Scientist: Which surface of the target, a YqzH-like protein from Halalkalibacter, does our nanobody cover?

Colleague: Mostly a greasy, aromatic one. Tyrosines and phenylalanines on its helices sit beside a loop rich in methionine, leucine and proline, with glutamates, an aspartate and histidines among them. The structures are models, and whether a mutation strengthens, weakens or preserves binding is likewise judged by computation, not measured.

Scientist: Here are the sequences. Residues are counted straight along each chain, not by an antibody scheme.
Target: MEQKFLQKQIRAVAKSYTEMEMGLPLSEQEEEHLLARIQKKLADGETGEVREIVHDVIYTFFTGQEED
Starting nanobody, our first working design: EVQLQASGGGFVQPGGSLRLSCAASGATSNTAAMGWFRQAPGKEREFVSAISSGIFNTHYYADSVKGRFTISRDNSKNTVYLQMNSLRAEDTATYYCAWLILPNPYSAETYWGQGTQVTVSS

Computed backbone of the complex, before any changes:
């Protein structure tokens, strides 16, 4: 259930970045990567709303600003 | 502000090839994706191809162009290309490049080129 919820949030954020029907294109590999990073942040105790964490993870991924 | 200059359109016979170019200038930091759309007269604009800027460098194609079109980019020139092979009459359209910029995690800006005409005719 939580994984499916996070996947839905990832897709919703990507779509919200464009007003076109397509949204931000996401491959299965990209979705798996983003999901894993969000789950890690949650496991590490990052606070804040899930939608904010999803926005930050997607933003840093696509702008080349990810931190390890 | 980002400005886009597209070129490379023209007239070609069925089965022929064309290569489109789209050069971006201005504030291209934080580019999340770049790609191509097309619009034939009387039809809605449709997705053709895109490259995402993430670490996987994913290349996307509409089903109608898979195997015939190849998208590529040259980051040193802020330019995206569309190699169009095996062209068909139904590929006739105005082709528009687009760049998606994410200035921050909560906003997005899409920039469009002026379009370049591709006509495939006997």
């Amino acid at each position: 259930m939580e994984q499916k919820f996070l996947q839905k949030q990832i897709r919703a954020v990507a779509k919200s970045y464009t007003e076109m029907e397509m949204g931000l294109p996401l491959s299965e590999q990209e979705e798996e990567h983003l999901l894993a990073r969000i789950q890690k942040k949650l496991a590490d105790g990052e606070t804040g709303e899930v939608r904010e964490i999803v926005h930050d993870v997607i933003y840093t991924f696509f702008t080349g600003q990810e931190e390890d | 502000e980002v400005q886009l200059q597209a070129s490379g359109g023209g007239f070609v016979q069925p089965g022929g090839s064309l290569r489109l170019s789209c050069a971006a200038s201005g504030a291209t930091s934080n580019t999340a994706a770049m790609g191509w759309f097309r619009q034939a007269p009387g039809k809605e604009r449709e997705f053709v191809s895109a490259i995402s800027s993430g670490i996987f460098n994913t290349h996307y194609y509409a089903d109608s162009v898979k195997g015939r079109f190849t998208i590529s980019r040259d980051n040193s020139k802020n330019t995206v290309y569309l190699q169009m092979n095996s062209l068909r009459a139904e590929d006739t359209a105005t082709y528009y490049c687009a760049w998606l910029i994410l200035p921050n995690p909560y906003s997005a800006e899409t920039y469009w080129g002026q379009g370049t005409q591709v006509t495939v005719s006997s």

Scientist: The first mutant pairs Thr58 to Val in CDR2 with Leu102 to Tyr in CDR3. How does it fare?

Colleague: Predicted binding is much weaker, so the working design stays. There, binder Thr58 hydrogen-bonds to the target's Glu30, and Leu102 rests against target Tyr17 and Tyr59. The mutant has no reliable modelled pose. Valine cannot make a side-chain hydrogen bond, which may contribute, but the pair doesn't show which mutation does the harm.

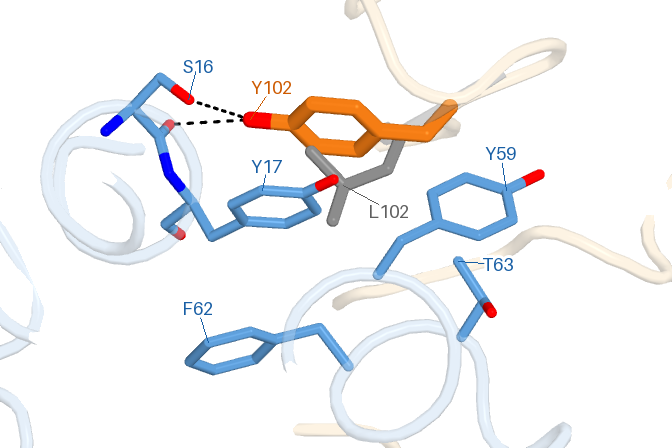
Leu102 to Tyr, with the old side chain in gray, the new one in orange and target residues, including Tyr17, Tyr59 and Phe62, in blue. These views use one predicted model apiece and draw its polar contacts as dashes; the description keeps to bonds found in a majority of the models.

Scientist: And Asn104 to Thr, in CDR3?

Colleague: It is predicted to be neutral, and it isn't carried forward. Asparagine only grazes the target's Tyr59, and so does threonine. Binder Leu100 loses its contact with target Thr18, at no evident cost. A residue this peripheral probably has little to lose when one small polar side chain replaces another.

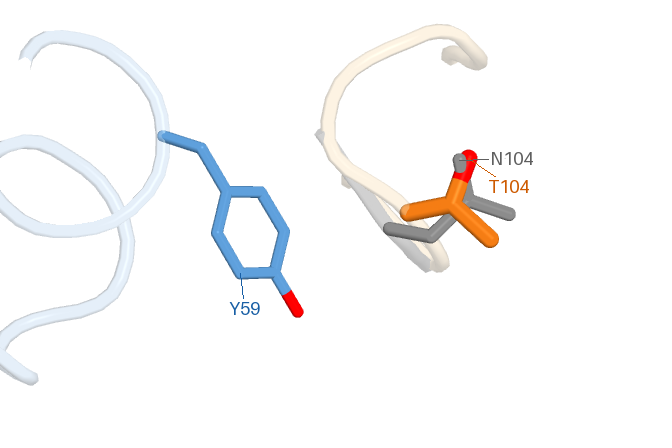
Asn104 to Thr, near the target's Tyr59.

Scientist: What does Phe56 to Ser do in CDR2?

Colleague: It is computed to be unfavorable, so Phe56 stays. The phenylalanine lies against the target's Gln29, Glu30, His33 and Phe61. Serine touches only Glu30, though it adds a hydrogen bond there. Nearby, binder Ser52 loses its own bond to Glu30. The likely reason is that one polar contact doesn't repay the lost aromatic surface.

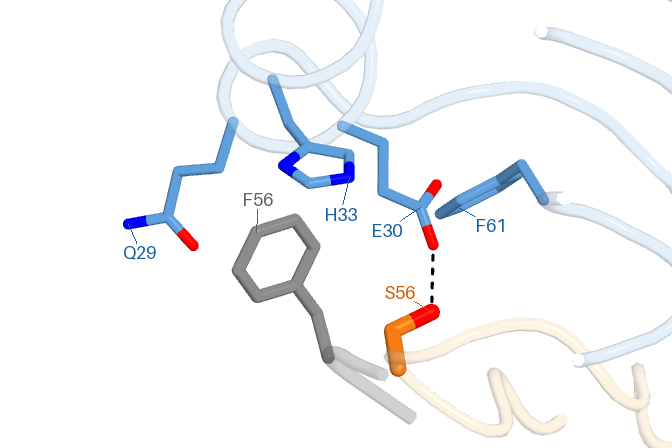
Phe56 to Ser, with the target's Gln29, Glu30, His33 and Phe61.

Scientist: Next, Gly54 to Val in CDR2 together with Thr110 to Asp in CDR3?

Colleague: This mutant is predicted to be strongly deleterious, and the working design is unchanged. Gly54 lightly touches target Phe61 and Phe62, and Thr110 does the same to Thr18. With both replaced, the model finds no dependable pose. Valine's bulk may be hard to fit where glycine sits, but the two effects can't be separated.

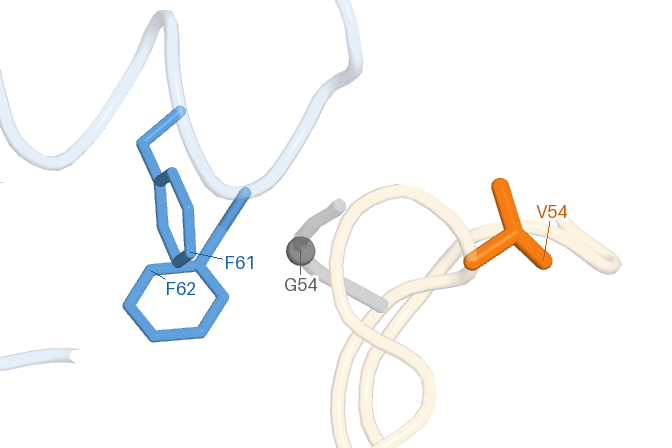
Gly54 to Val, laid onto the earlier design's pose, with the target's Phe61 and Phe62.

Scientist: Tyr106 to Ser, in CDR3?

Colleague: It is expected to reduce affinity, so Tyr106 remains. The tyrosine leans on the target's His55, while serine makes no steady contact and the whole pose shifts. Binder Asn30 loses both Thr63 and its hydrogen bond to Gln65. New hydrogen bonds form, including one from binder Ser29 to the backbone of target Gly64, but they don't seem to compensate. Losing the large aromatic ring may loosen this edge.

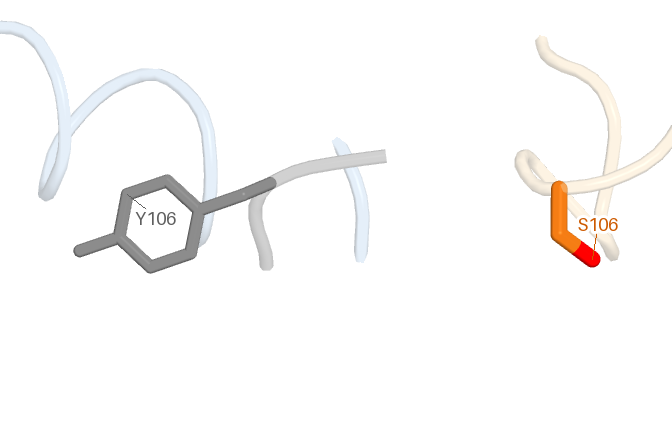
Tyr106 to Ser, with the old binder laid onto the new pose; no target residue is close enough to be drawn.

Scientist: What about Pro103 to Ser plus Asn104 to Ser, side by side in CDR3?

Colleague: Predicted binding is stronger, and both serines enter the working design. The contacts don't say why: the old and new residues all merely brush the target's Tyr59. Nor can the gain be assigned to either serine.

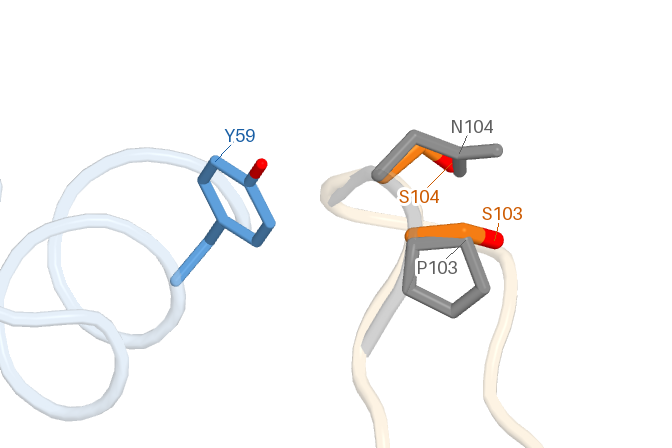
Pro103 to Ser and Asn104 to Ser, near the target's Tyr59.

Scientist: Now Ala32 to Glu, in CDR1?

Colleague: It is computed to be highly unfavorable, and alanine stays. Ala32 sits against the target's Phe62. Glutamate reaches both Phe62 and Thr63, yet binder Asn30 loses Thr63 and Ser52 loses Phe62. More contact at this position isn't better contact. The probable problem is a negative charge pressed against an aromatic ring.

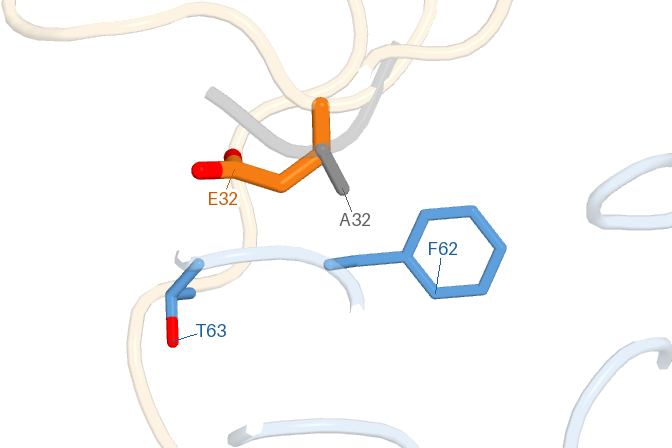
Ala32 to Glu, with the target's Phe62 and Thr63.

Scientist: Met34 to Ser in CDR1 with Ser52 to Gly in CDR2?

Colleague: This mutant is expected to enhance affinity, and both mutations are kept. That is surprising from the contacts alone. Residue 34 has no steady target contact before or after, while Ser52 gives up a hydrogen bond to target Glu30 and its packing against Phe62. Framework Tyr60 also loses its contacts with Ser27. Nothing in the interface accounts for the gain, and the two mutations aren't tested apart.

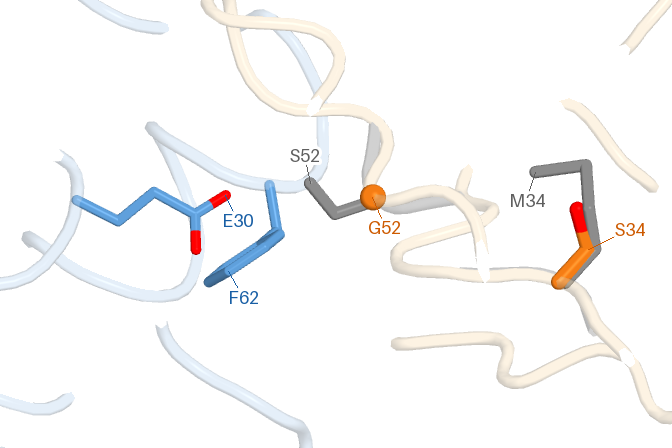
Ser52 to Gly and Met34 to Ser, with the target's Glu30 and Phe62.

Scientist: Then Leu102 to Phe, in CDR3?

Colleague: It is predicted to be beneficial, and Phe102 joins the working design. Leucine touches the target's Tyr17 and Tyr59; phenylalanine keeps both and adds Phe62 and Thr63. Binder Ile55 also gains Phe61, while Pro105 loses its packing on His55. The wider nonpolar surface plausibly suits this aromatic patch. The earlier Tyr102 mutant fails, but it also carries Val58, so it doesn't settle whether a hydroxyl is harmful here.

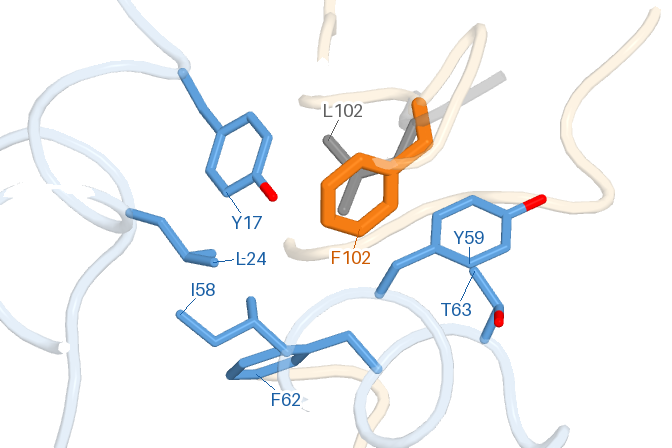
Leu102 to Phe, with target residues including Tyr17, Tyr59, Phe62 and Thr63.

Scientist: What if Phe102 to Lys is combined with Tyr106 to Ala, both in CDR3?

Colleague: Predicted binding is far weaker, so neither is adopted. Phe102 has the four contacts just described, and Tyr106 now touches the target's Glu52 as well as His55. The mutant gives no trustworthy pose. A charged lysine is probably a poor replacement amid those aromatic rings, though Ala106 may share the blame.

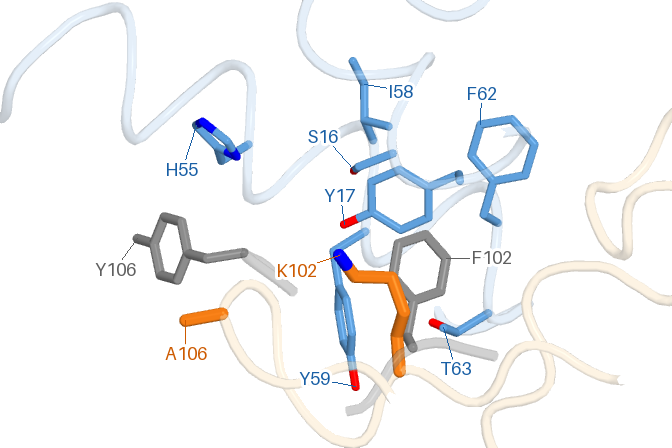
Phe102 to Lys and Tyr106 to Ala, with target residues including Tyr17, His55, Tyr59 and Phe62.

Scientist: Does Tyr106 to Ser behave the same way in this newer background?

Colleague: No, here it is predicted to be neutral, though it isn't carried forward. Serine drops Glu52 but still touches the target's His55. Binder Pro105 regains His55, while Phe102 loses Phe62. The same mutation is unfavorable in the starting design, so its cost depends on the surrounding interface. Perhaps the improved design leans less on this tyrosine.

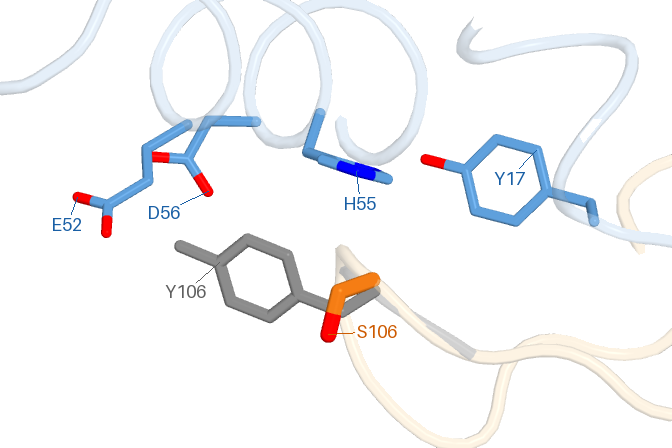
Tyr106 to Ser in the newer background, with the target's Tyr17, Glu52, His55 and Asp56.

Scientist: Phe56 to Tyr in CDR2, with Ser104 to Leu in CDR3?

Colleague: The pair is computed to be unfavorable, and the working design stands. Tyr56 keeps the target's Gln29, His33 and Phe61 and gains a hydrogen bond to His33, but loses Glu30. Leu104 still only skims Tyr59. Elsewhere, the backbone of binder Pro105 loses its hydrogen bonds to Tyr17 and His55, which may outweigh the new one. Which mutation causes that is unclear.

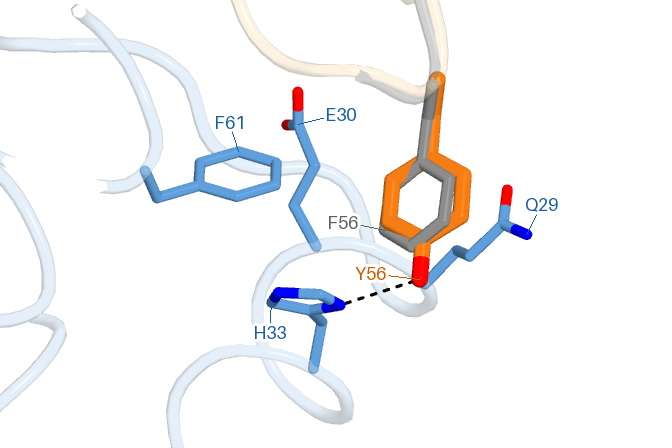
Phe56 to Tyr, with the target's Gln29, Glu30, His33 and Phe61.

Scientist: Ala32 to Pro in CDR1 with Phe102 to Gly in CDR3?

Colleague: It is predicted to be severely deleterious, so both original residues stay. Ala32 covers the target's Phe62, and Phe102 spans Tyr17, Tyr59, Phe62 and Thr63. The mutant has no pose worth trusting. Glycine has no side chain to replace the aromatic ring, a likely part of the loss, but Pro32's share is unknown.

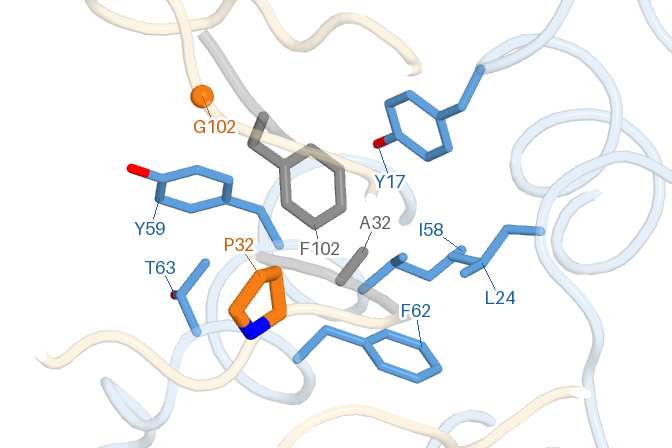
Phe102 to Gly and Ala32 to Pro, laid onto the earlier design's pose, with target residues including Tyr17, Tyr59 and Phe62.

Scientist: Ser53 to Thr in CDR2 with Thr110 to Lys in CDR3?

Colleague: Predicted binding is much weaker, and neither mutation is kept. Yet the local contacts grow. Thr53 hydrogen-bonds to the backbone of the target's Phe62, which serine only grazes, and Lys110 settles firmly on Thr18 and Met20, where threonine has a light touch. Binder Thr58 does lose its packing on Glu30, but that seems too little to explain so large a drop.

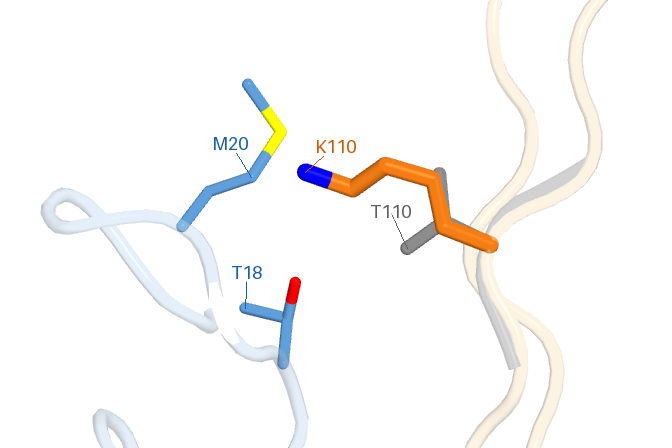
Thr110 to Lys, with the target's Thr18 and Met20.

Scientist: Asn30 to His in CDR1 and Leu100 to Tyr in CDR3?

Colleague: The pair is expected to reduce affinity sharply, so it is set aside. The contacts offer no explanation: residue 30 stays on the target's Thr63, and residue 100 stays on Thr18 and Leu24. Neither mutation can be singled out.

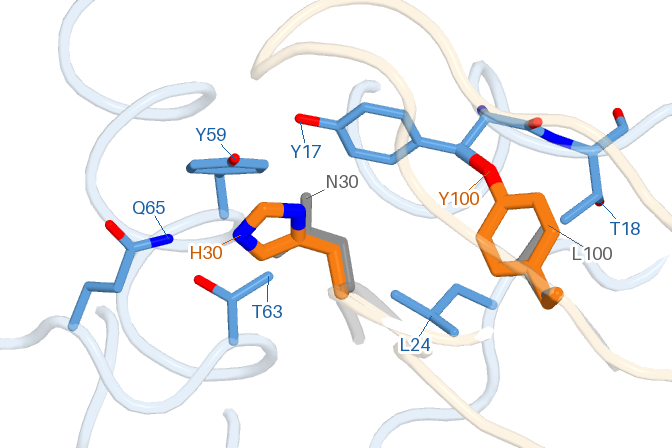
Leu100 to Tyr and Asn30 to His, with target residues including Thr18, Leu24 and Thr63.

Scientist: And Asn30 to Leu in CDR1 with Tyr106 to Asn in CDR3?

Colleague: Together they are predicted to be neutral, and the working design doesn't change. Leu30 keeps the target's Thr63. Asn106 stays on His55 and hydrogen-bonds to Glu52, in place of tyrosine's packing there. Phe102 loses Phe62. The new polar bond may offset some lost packing.

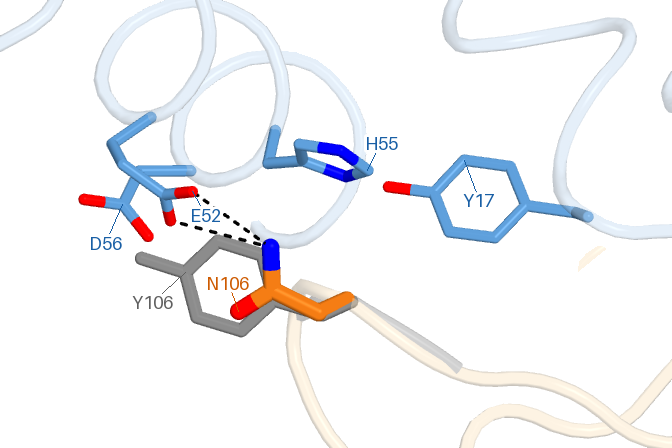
Tyr106 to Asn, with the target's Tyr17, Glu52, His55 and Asp56.

Scientist: So which design comes out on top?

Colleague: The working design carrying Ser34, Gly52, Phe102, Ser103 and Ser104. Its predicted binding is far stronger than the starting nanobody's, and its modelled interface is confident.
Final nanobody: EVQLQASGGGFVQPGGSLRLSCAASGATSNTAASGWFRQAPGKEREFVSAIGSGIFNTHYYADSVKGRFTISRDNSKNTVYLQMNSLRAEDTATYYCAWLIFSSPYSAETYWGQGTQVTVSS

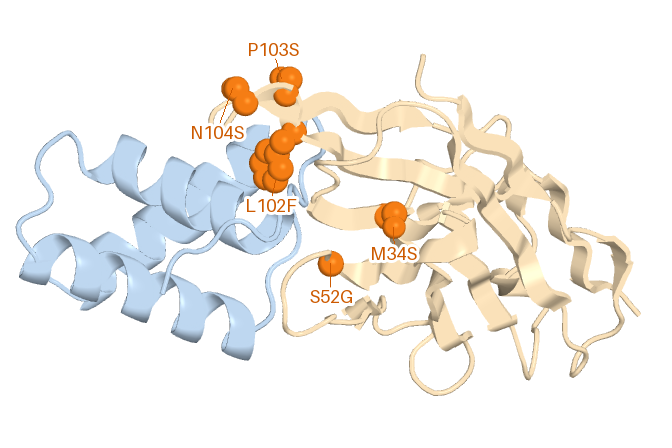
The whole final complex, target in pale blue and binder in pale orange, with the side chains that differ from the start as orange spheres.

Scientist: What does this target want from a binder?

Colleague: The predictions favor a broad nonpolar side chain at position 102, over the target's Tyr17, Tyr59, Phe62 and Thr63. Phenylalanine beats leucine there in a clean comparison; tyrosine, lysine and glycine appear only in failing pairs. Position 56 favors phenylalanine: serine alone is worse, and tyrosine is worse alongside Leu104. Position 32 favors small, uncharged alanine against Phe62, and glutamate is the clearest thing to avoid.

Thr58, with its hydrogen bond to Glu30, and Leu100, on Thr18 and Leu24, look worth keeping, though their replacements fail only in pairs. The same caution covers Gly54, Ser53 and Thr110. Position 106 is more forgiving once the other improvements are in place, accepting serine alone or asparagine beside Leu30. The serines at 103 and 104, and Ser34 with Gly52, are favored as pairs for reasons the contacts don't reveal. Framework Phe37, Phe47 and Trp112 cover the target's Met20 and Met22, and Tyr60 holds the loop from Pro25 to Ser27; none of these four is mutated here, so their importance is inferred from contacts alone.